Engineer: The target is a DUF4926 domain-containing protein from Bacteria, and the binder is an antibody Fv with two chains, VH and VL, each numbered sequentially.
Target sequence: MIAEHDTVVLTTAIAEHGLQAGDVGTVVHAYPDAQAFEVEFVSGDGSTVAVVTVEAGGVRPVAGSEILHVRNLPAST
Starting design: VH: QVQLVQSGAEVKKPGSSVKVSCKASGYTLTDYSTHWVRQAPGQGLEWIGWINTFYGETEYNEKFKGKATITADESTNTAYMELSSLRSEDTAVYYCARTSAPPKLDYWGQGTLVTVSS VL: DIQMTQSPSTLSASVGDRVTITCRSSQSLSNYYGKNFLEWYQQKPGKAPKLLIYKASNLQSGVPARFSGSGSGTEFTLTISSLQPDDFATYYCFQNKSTPVTFGQGTKVEVK

Computed backbone of the complex, before any changes:
Amino acid sequence: MIAEHDTVVLTTAIAEHGLQAGDVGTVVHAYPDAQAFEVEFVSGDGSTVAVVTVEAGGVRPVAGSEILHVRNLPAST
Amino acid sequence: QVQLVQSGAEVKKPGSSVKVSCKASGYTLTDYSTHWVRQAPGQGLEWIGWINTFYGETEYNEKFKGKATITADESTNTAYMELSSLRSEDTAVYYCARTSAPPKLDYWGQGTLVTVSS
Amino acid sequence: DIQMTQSPSTLSASVGDRVTITCRSSQSLSNYYGKNFLEWYQQKPGKAPKLLIYKASNLQSGVPARFSGSGSGTEFTLTISSLQPDDFATYYCFQNKSTPVTFGQGTKVEVK
């Protein structure tokens, strides 16, 4: 079960925030019925890109066999 | 159109059990968790528990552990709540409600009156 | 467990009045990012509850604009700016921050 403070991976894109499947975030709130999670995504300089509500199935735990990597954010207009 | 339709009113004897159904339409039960809430006559709302069929999880208010059993049948898109060892104080209207995104209880069943005769 | 206490328990009002209902929680319903895990529900006799407000201040679709919610931390309010005949009902606050999720005891708004 995904819990607060867990590191999670997006399974689907969130286009309105420039987020893609595979992006890594941190759970900052787990709703009691596990319907959704509040997930924070940060950029490399430590600034918050977004805190989004992600439904069950829209994130998964990072697997123990996974190596994390970085992705450049899309340019802002 | 999202709708939750509950089974009809029940009159039960003390010591018996009852199973209330909550049929979902307009959405797939696995996409949203379902809560059960009761309201005794003239009283407020009291949370019983929830089921999340996506994760296969349930949770109960401690008061209702051993009294209520919440299940779901994905093939019929129906959630159930069974109450055991009924007592007169179990007389209440029982509601099912779903959680949406962002989480909120946005759709409710019409309620099922369970009357336990003394 | 988070206890939810509403005030007043009963409120007598006339059509056109501004009505304010308070909900107080035993623990903060806010997180570090300012999200508030509080909802308001309306219930009329013989009917299921109806969601009015979620995340303390967001108006649910289809709910009249005279309803508003505010507050943070441990104290929240529901305001009806100009009471209408349809608004005589019982109102409940509800927290979904932590298990067990809990309702307030209710506030009945009745005709003066």
């Amino acid at each position: 079960m995904i819990a607060e403070h867990d590191t999670v991976v997006l399974t689907t894109a969130i286009a309105e925030h420039g987020l893609q499947a595979g992006d890594v975030g941190t759970v900052v709130h787990a709703y009691p019925d596990a319907q959704a999670f509040e997930v924070e995504f940060v950029s490399g300089d430590g600034s918050t890109v977004a805190v989004v509500t992600v439904e069950a199935g829209g994130v998964r735990p990072v697997a123990g066999s996974e190596i994390l990597h970085v992705r450049n954010l899309p340019a802002s207009t | 159109q999202v709708q939750l339709v509950q089974s009809g009113a029940e009159v039960k004897k003390p010591g018996s059990s009852v199973k209330v159904s909550c049929k979902a339409s307009g959405y797939t039960l696995t996409d949203y968790s379902t809560h059960w809430v009761r309201q005794a006559p003239g009283q407020g709302l009291e949370w019983i528990g929830w089921i999340n069929t996506f994760y296969g999880e349930t949770e109960y208010n401690e008061k209702f552990k051993g009294k209520a059993t919440i299940t779901a049948d994905e093939s019929t898109n129906t959630a159930y709540m069974e109450l055991s060892s009924l007592r007169s104080e179990d007389t209440a209207v029982y509601y099912c409600a779903r959680t949406s995104a962002p989480p909120k209880l946005d759709y409710w069943g019409q309620g099922t009156l369970v009357t336990v005769s003394s | 467990d988070i206890q939810m206490t509403q005030s007043p328990s009963t409120l007598s009002a006339s059509v056109g009045d501004r009505v304010t209902i308070t909900c107080r929680s035993s623990q903060s319903l806010s997180n570090y990012y300012g999200k508030n895990f509080l909802e308001w529900y309306q219930q009329k006799p013989g009917k299921a509850p109806k969601l009015l407000i979620y995340k303390a201040s967001n108006l649910q679709s289809g709910v009249p604009a005279r309803f508003s919610g505010s507050g943070s931390g441990t104290e929240f309010t529901l305001t009806i700016s100009s009471l209408q005949p349809d608004d005589f009902a019982t109102y409940y606050c509800f927290q979904n921050k932590s298990t067990p999720v809990t309702f307030g005891q209710g506030t009945k708004v009745e005709v003066k």
Every structure and every verdict on binding here comes from computational prediction; nothing has been measured in a lab. Trial 1 is VL K55F, in CDR-L2. Suppose someone swapped in that mutation. Would it be an upgrade for binding?

Analyst: No, a large downgrade, by prediction. Lys55 forms a salt bridge with the target's Glu38 and a hydrogen bond to its Thr53. With Phe55 the model settles on no reliable placement, so there are no new contacts to read. I infer that an uncharged ring cannot replace the positive charge facing Glu38. Lys55 stays.

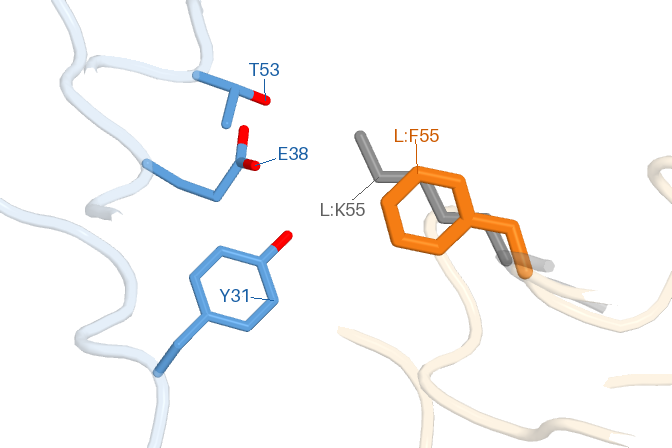
Close-up of VL K55F, with the old side chain in gray, the new one in orange and the target's Tyr31, Glu38 and Thr53 in blue. Each close-up shows one of several predicted models, with close polar atoms joined by dashes; the description keeps to bonds found in a majority of the models.

Engineer: Trial 2 moves to CDR-L1, where VL Lys35 also pairs with the target's Glu38. Were the binder to carry VL K35M, how would it fare against the target relative to the starting design?

Analyst: Likely better, the predictions say. Lys35 gives up its salt bridge with Glu38, and Met35 packs against Glu38 and Val51 instead. A plausible reason is that a greasy side chain suits Val51, while Lys55 can still supply a positive charge for Glu38. K35M is carried forward, making this the best design so far.

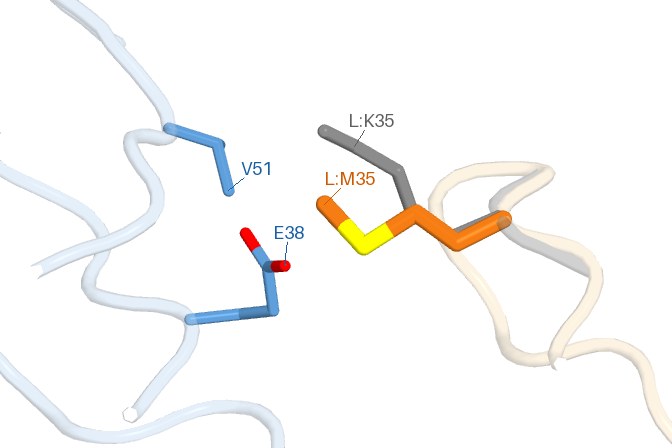
Close-up of VL K35M beside the target's Glu38 and Val51.

Engineer: Trial 3 pairs two VH mutations, H35K in CDR-H1 and Y55L in CDR-H2. Is their combined effect on affinity positive, negative, or null?

Analyst: Negative, as modelled. Lys35 still packs on the target's Asp33 and gains a salt bridge with it. Tyr55, however, had packed on Met1, Ala34, Phe37 and Ala56, and Leu55 only grazes Ala34. The lost aromatic surface may outweigh the new charge pair, but the trial cannot separate the two mutations. Neither is kept.

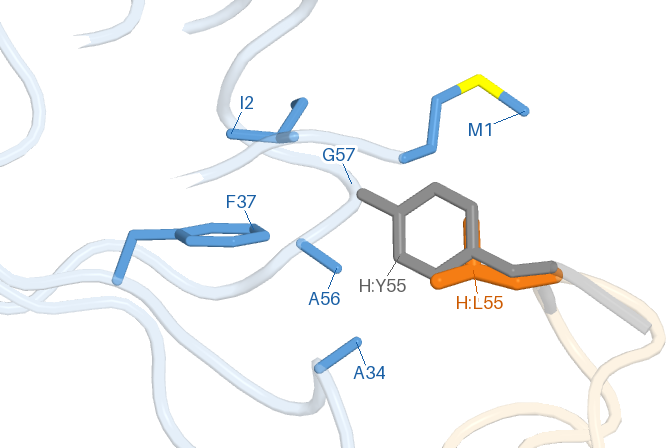
Close-up of VH Y55L near the target's Met1, Ile2, Ala34, Phe37, Ala56 and Gly57.

Engineer: Trial 4 is VH N52D, in CDR-H2. The Asn52 side chain hydrogen-bonds to the target's backbone at Asp33 and Ala34. How would binding shift if the binder took on this mutation?

Analyst: It would likely weaken, and by a lot. The prediction finds no dependable arrangement for Asp52, so the fate of those hydrogen bonds can't be read directly. My inference is that a charged group is a poor stand-in for the neutral amide of Asn here. The best design so far keeps Asn52.

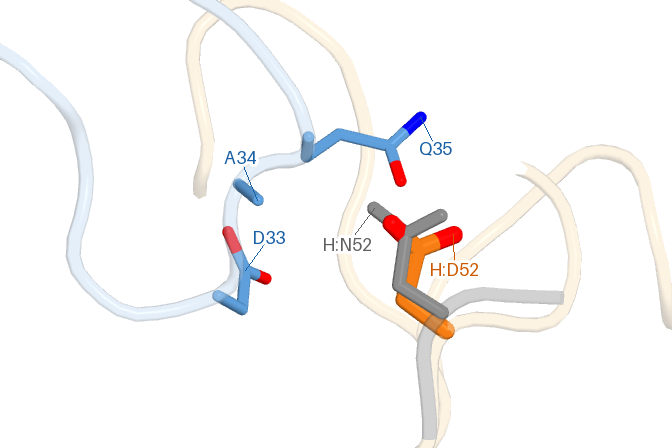
Close-up of VH N52D with the target's Asp33, Ala34 and Gln35.

Engineer: Trial 5 goes to CDR-H1 with VH S33E. Is that variant worse at binding than the best design so far?

Analyst: Yes, far worse in the predictions. Ser33 packs on the target's Asp33, and its side chain hydrogen-bonds to the backbone there and to Gln35; its own backbone also bonds to Gln35. Glu33 gets no trustworthy placement. It is bulkier and negatively charged, which probably sits badly beside an acidic Asp33. Ser33 remains.

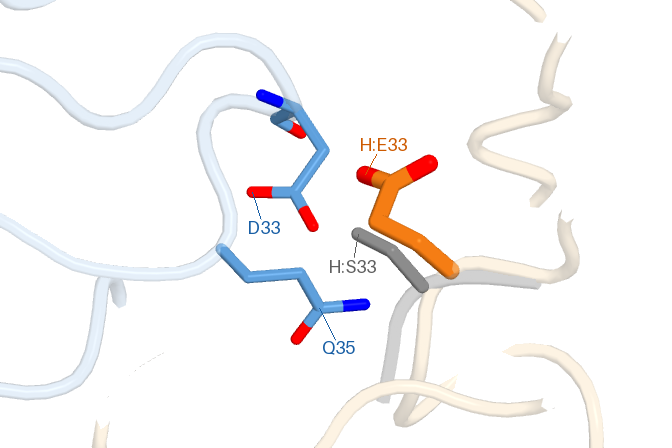
Close-up of VH S33E with the target's Asp33 and Gln35.

Engineer: Trial 6 is VL V101A, in CDR-L3, where Val101 packs on the target's Pro32. Suppose someone swapped it in. Would that be an upgrade?

Analyst: No, a predicted downgrade. Ala101 keeps no lasting contact with the target. Nearby, VL Asn96 shifts its packing from Tyr31 to Pro32, and VH Thr99 stops packing on Asp33. The likely reason is size: Ala is too small to fill Val's place against Pro32. Val101 is retained.

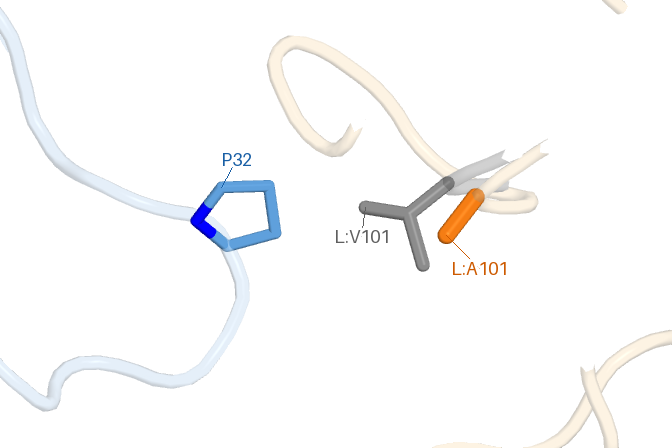
Close-up of VL V101A at the target's Pro32.

Engineer: Trial 7 is VH Y32H, in CDR-H1, where Tyr32 packs on the target's Gln35. Were the binder to carry it, how would it fare against the best design so far?

Analyst: Likely better, by the model's reckoning. Oddly, His32 makes less contact than Tyr32 did, only brushing Gln35. The listed contacts don't explain the gain, so I'd offer no mechanism. Y32H joins K35M in the best design so far.

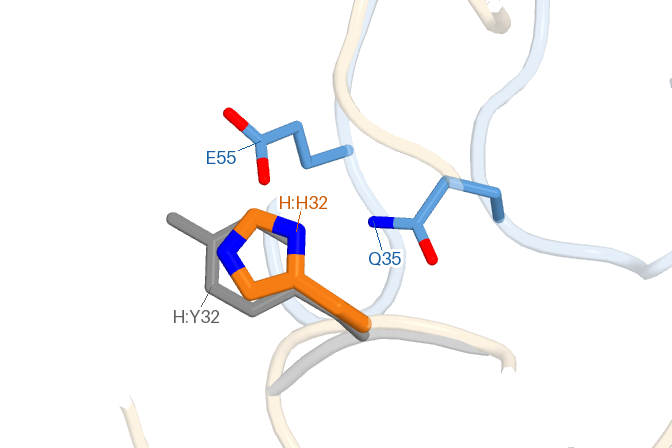
Close-up of VH Y32H with the target's Gln35 and Glu55.

Engineer: Trial 8 returns to VH His35, which hydrogen-bonds to the target's Asp33 and packs on it. Is the effect of H35Y on affinity positive, negative, or null?

Analyst: Negative, and strongly so in the predictions. Tyr35 itself keeps both the hydrogen bond and the packing. The losses are around it: VH Thr99 no longer packs on Asp33, and VH Tyr55 comes away from Phe37. Perhaps the larger ring disturbs its neighbors. His35 stays.

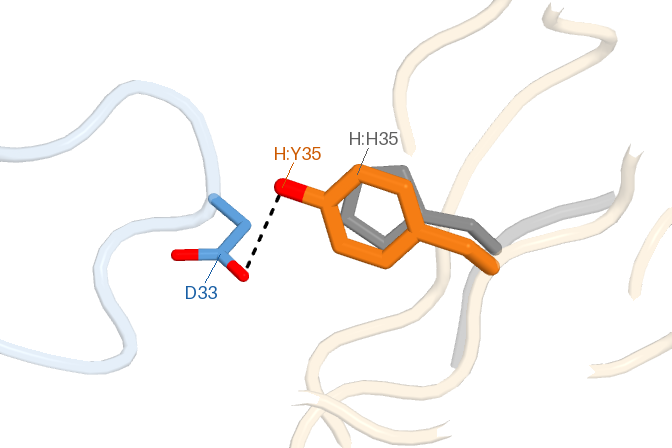
Close-up of VH H35Y with the target's Asp33.

Engineer: Trial 9 is VL Y33F, in CDR-L1. Tyr33 packs on the target's Val28, Glu40 and Val51, and hydrogen-bonds to Glu40. How would binding shift?

Analyst: It would probably not shift. Phe33 keeps all the packing and gives up only the hydrogen bond, since it has no hydroxyl. That suggests the aromatic ring matters more here than the polar contact. With no predicted gain, the best design so far keeps Tyr33.

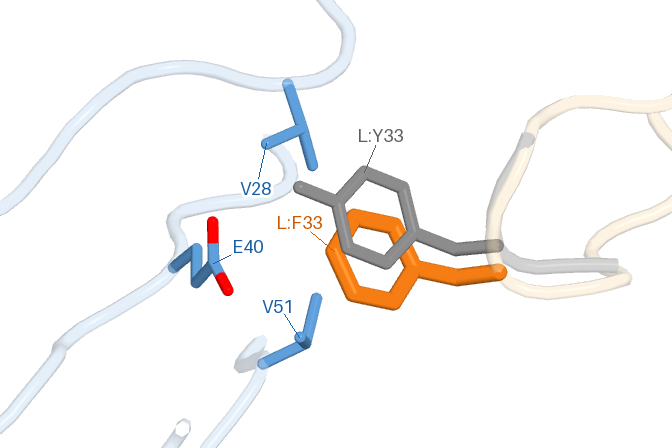
Close-up of VL Y33F with the target's Val28, Glu40 and Val51.

Engineer: Trial 10 is VH Y55D, back at the CDR-H2 tyrosine that covers Met1, Ala34, Phe37 and Ala56 of the target. Is this variant worse at binding than the best design so far?

Analyst: Yes, much worse, according to the model. Asp55 holds no steady contact with the target. VH Asn52 also loses its hydrogen bond to the Ala34 backbone, and VH His35 its packing on Asp33. A small, charged side chain presumably can't replace a broad aromatic one on this largely nonpolar patch. Tyr55 is kept.

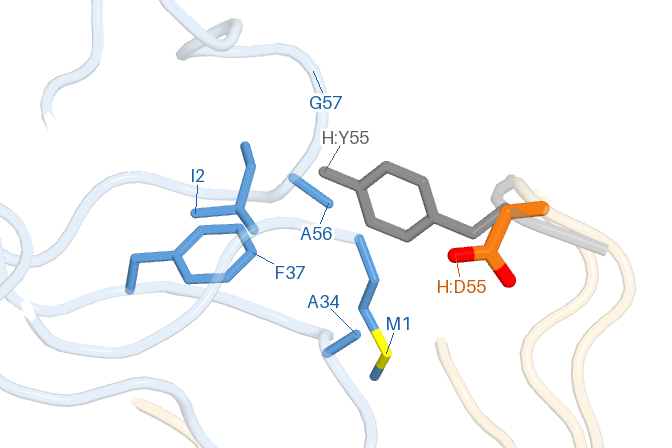
Close-up of VH Y55D with the target's Met1, Ile2, Ala34, Phe37, Ala56 and Gly57.

Engineer: Trial 11 combines VH P103L in CDR-H3 with VL F37Y in CDR-L1. Suppose someone swapped in both. Would that be an upgrade?

Analyst: No, a downgrade as computed. Pro103 packs on the target's Tyr31, Gln35 and Ala36; Leu103 keeps Tyr31 but trades the other two for Pro32 and Asp33. Tyr37 holds the same packing on His29 and Tyr31 that Phe37 had. The visible change is therefore at 103, though the pair was only tried together. Both are dropped.

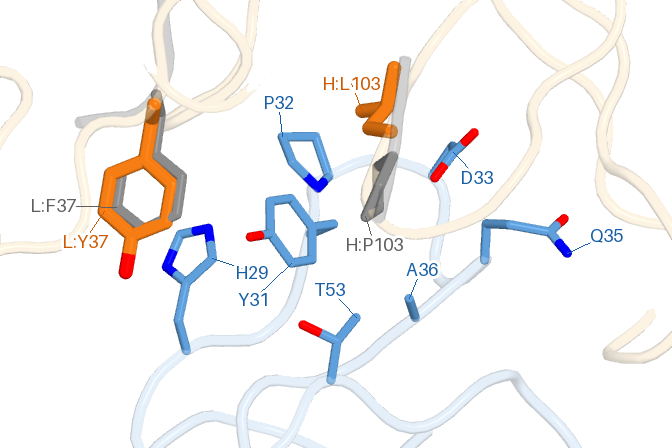
Close-up of VH P103L and VL F37Y with the target's His29, Tyr31, Pro32, Asp33, Gln35, Ala36 and Thr53.

Engineer: Trial 12 is VH N52K, which puts a positive charge where Asn52 bonds to the target's backbone. Were the binder to carry it, how would it fare against the best design so far?

Analyst: Likely far worse. As with N52D, the model finds no convincing placement. Since either charge is predicted to do serious harm, the simplest inference is that this spot needs a neutral hydrogen-bonding side chain, even with the acidic Asp33 close by. Asn52 stays.

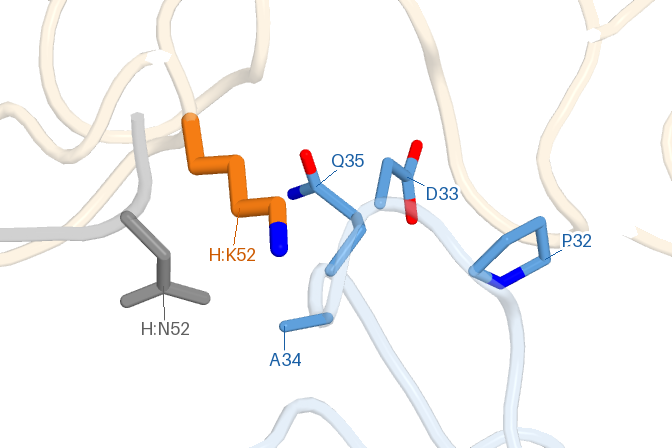
Close-up of VH N52K with the target's Pro32, Asp33, Ala34 and Gln35.

Engineer: Trial 13 joins VH S33A in CDR-H1 with VL T99N in CDR-L3, where Thr99 only skims the target's Pro32. Is the effect on affinity positive, negative, or null?

Analyst: Positive, by prediction. Ala33 loses the side-chain hydrogen bond to the Asp33 backbone but keeps its packing there and its own backbone bond to Gln35. Asn99 now packs on Pro32 and hydrogen-bonds to its backbone. That new polar contact may account for the gain, but the mutations weren't separated. Both are carried forward, alongside K35M and Y32H.

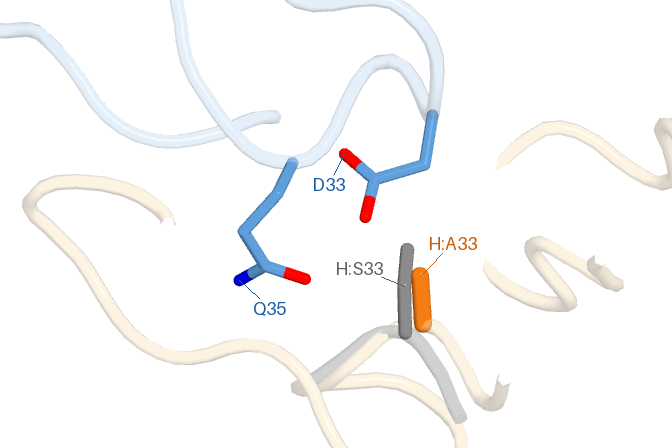
Close-up of VH S33A with the target's Asp33 and Gln35.

Engineer: Trial 14 changes two VL residues: F37M in CDR-L1 and K97H in CDR-L3. How would binding shift if the binder took on both?

Analyst: It would likely weaken, by a large margin. Phe37 packs on the target's His29 and Tyr31; Met37 keeps only Tyr31. Position 97 makes only slight contact either way. Losing the aromatic ring is a reasonable suspect, but the paired trial can't prove it. Phe37 and Lys97 remain.

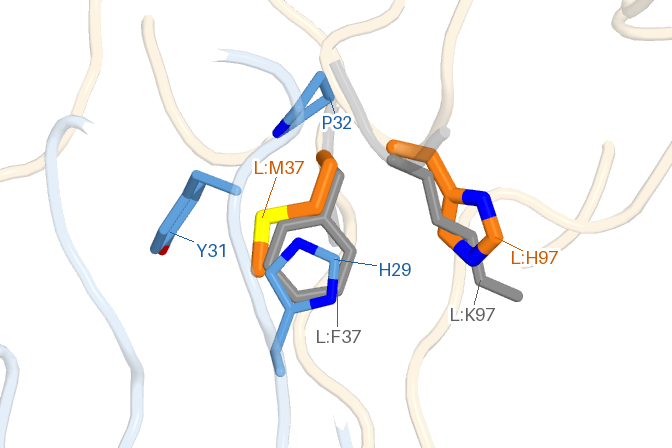
Close-up of VL F37M and K97H with the target's His29, Tyr31 and Pro32.

Engineer: Trial 15 is a VH pair: H32Y, which restores the starting residue in CDR-H1, and T99Y in CDR-H3. Is this variant worse at binding than the best design so far?

Analyst: Yes, far worse in the model. Position 32 just touches the target's Gln35 either way. Thr99 hydrogen-bonds to Asp33 and packs on Asp33 and Gln35; Tyr99 keeps the packing but loses the bond. VH Pro103 also slips off Gln35 and Ala36. The bulk of Tyr99 may be responsible, though undoing Y32H could contribute. Neither is adopted.

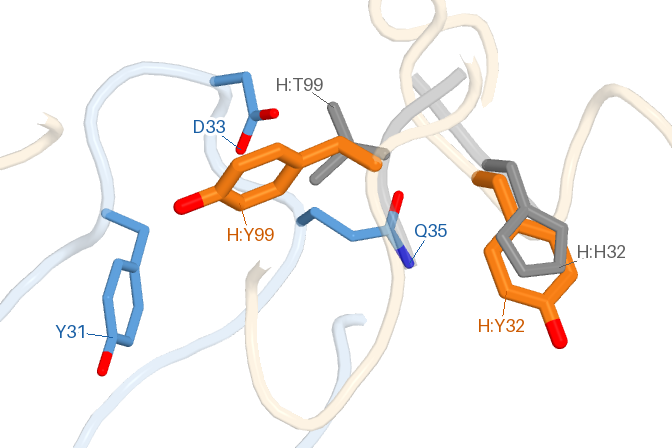
Close-up of VH T99Y and H32Y with the target's Tyr31, Asp33 and Gln35.

Engineer: Trial 16 brings back VH Y55L, now with VH S100L in CDR-H3. Suppose someone swapped in both. Would that be an upgrade?

Analyst: No, a predicted downgrade. Leu55 again merely grazes the target's Ala34, losing Tyr55's packing on Phe37 and Ala56. Ser100 had only a faint contact with Gln35, and Leu100 has none that lasts. The shortfall at 55 looks like the larger loss, but that is inference. The best design so far is unchanged.

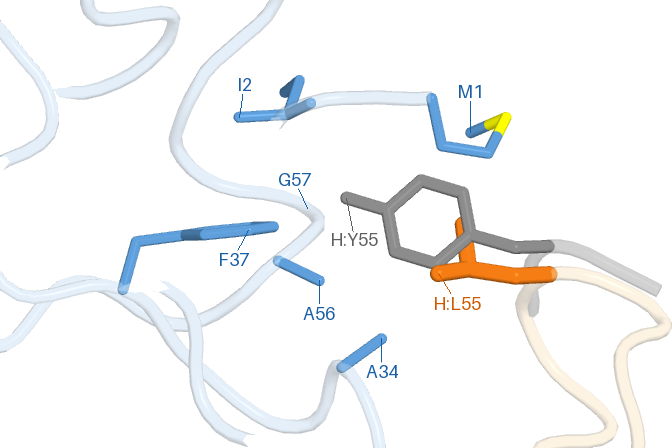
Close-up of VH Y55L with the target's Met1, Ile2, Ala34, Phe37, Ala56 and Gly57.

Engineer: Trial 17 pairs VH N52Q with VL Y33D. Were the binder to carry both, how would it fare against the best design so far?

Analyst: Likely worse. Gln52 preserves the hydrogen bonds to the target's backbone at Asp33 and Ala34. Asp33 of VL keeps only Val28, losing Tyr33's contacts with Glu40 and Val51. A small acidic group near Glu40 seems a poor trade for an aromatic ring, though N52Q can't be cleared of blame. Both are rejected.

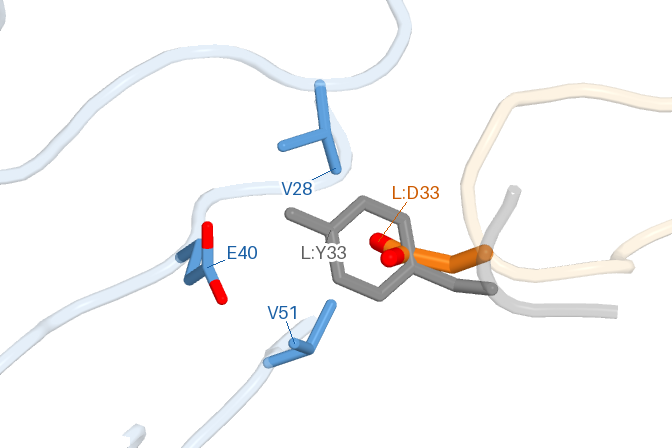
Close-up of VL Y33D with the target's Val28, Glu40 and Val51.

Engineer: Trial 18 pairs VH P103V with VL F37H. Is the effect on affinity positive, negative, or null?

Analyst: Negative, the predictions suggest. Val103 keeps the target's Tyr31 and Gln35 but loses Ala36. His37 still packs on His29 and Tyr31, as Phe37 did. The lost contact is modest, and the contacts don't show which mutation matters more. Neither is kept.

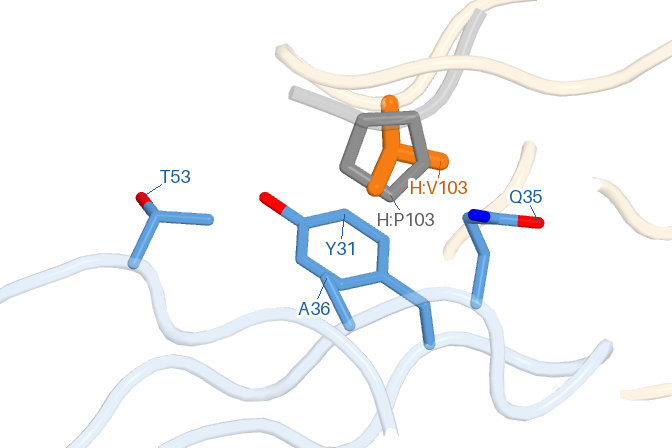
Close-up of VH P103V with the target's Tyr31, Gln35, Ala36 and Thr53.

Engineer: So which design comes out on top?

Analyst: The one from trial 13, carrying VL K35M, VH Y32H, VH S33A and VL T99N. It is predicted to bind far better than the starting design, with a confidently modelled interface.
Final design: VH: QVQLVQSGAEVKKPGSSVKVSCKASGYTLTDHATHWVRQAPGQGLEWIGWINTFYGETEYNEKFKGKATITADESTNTAYMELSSLRSEDTAVYYCARTSAPPKLDYWGQGTLVTVSS VL: DIQMTQSPSTLSASVGDRVTITCRSSQSLSNYYGMNFLEWYQQKPGKAPKLLIYKASNLQSGVPARFSGSGSGTEFTLTISSLQPDDFATYYCFQNKSNPVTFGQGTKVEVK

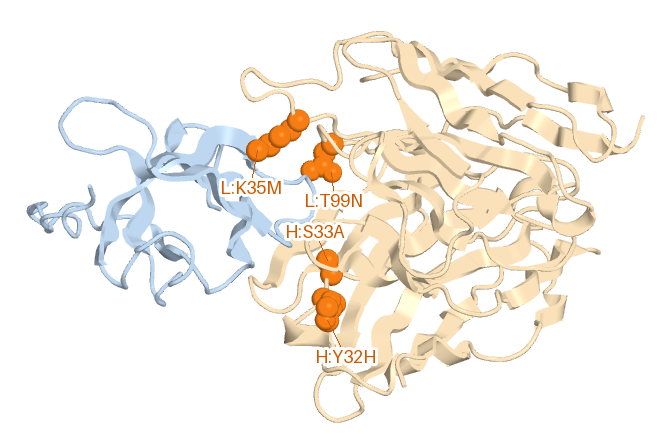
The whole final complex, with the target in pale blue, the binder in pale orange and the side chains that differ from the start as orange spheres.

Engineer: What does this target want from a binder?

Analyst: The predictions favor a VH that closes around the target's Asp33. Position 52 wants a neutral side chain that hydrogen-bonds to the backbone, and Asn is the safest choice; avoid either charge. Position 33 wants something small and uncharged, and 35 favors His. Thr99 looks worth keeping, though its one replacement came in a pair. Tyr55 should stay aromatic: Asp fails badly alone, and Leu appears only in losing pairs. Pro103 is best left alone, with less certainty.

On VL, keep a positive charge at 55 for Glu38, while 35 can turn greasy. Position 33 needs its ring more than its hydroxyl. Position 101 needs at least Val's bulk against Pro32, and Asn99 may help beside it. Phe37 is the cautious choice, since every substitute was tried in a pair that lost.

The broader lesson is that a new contact doesn't guarantee a better prediction, as H35K's salt bridge shows, and Y32H improves without a visible reason. Whether any of these designs really binds is still unknown.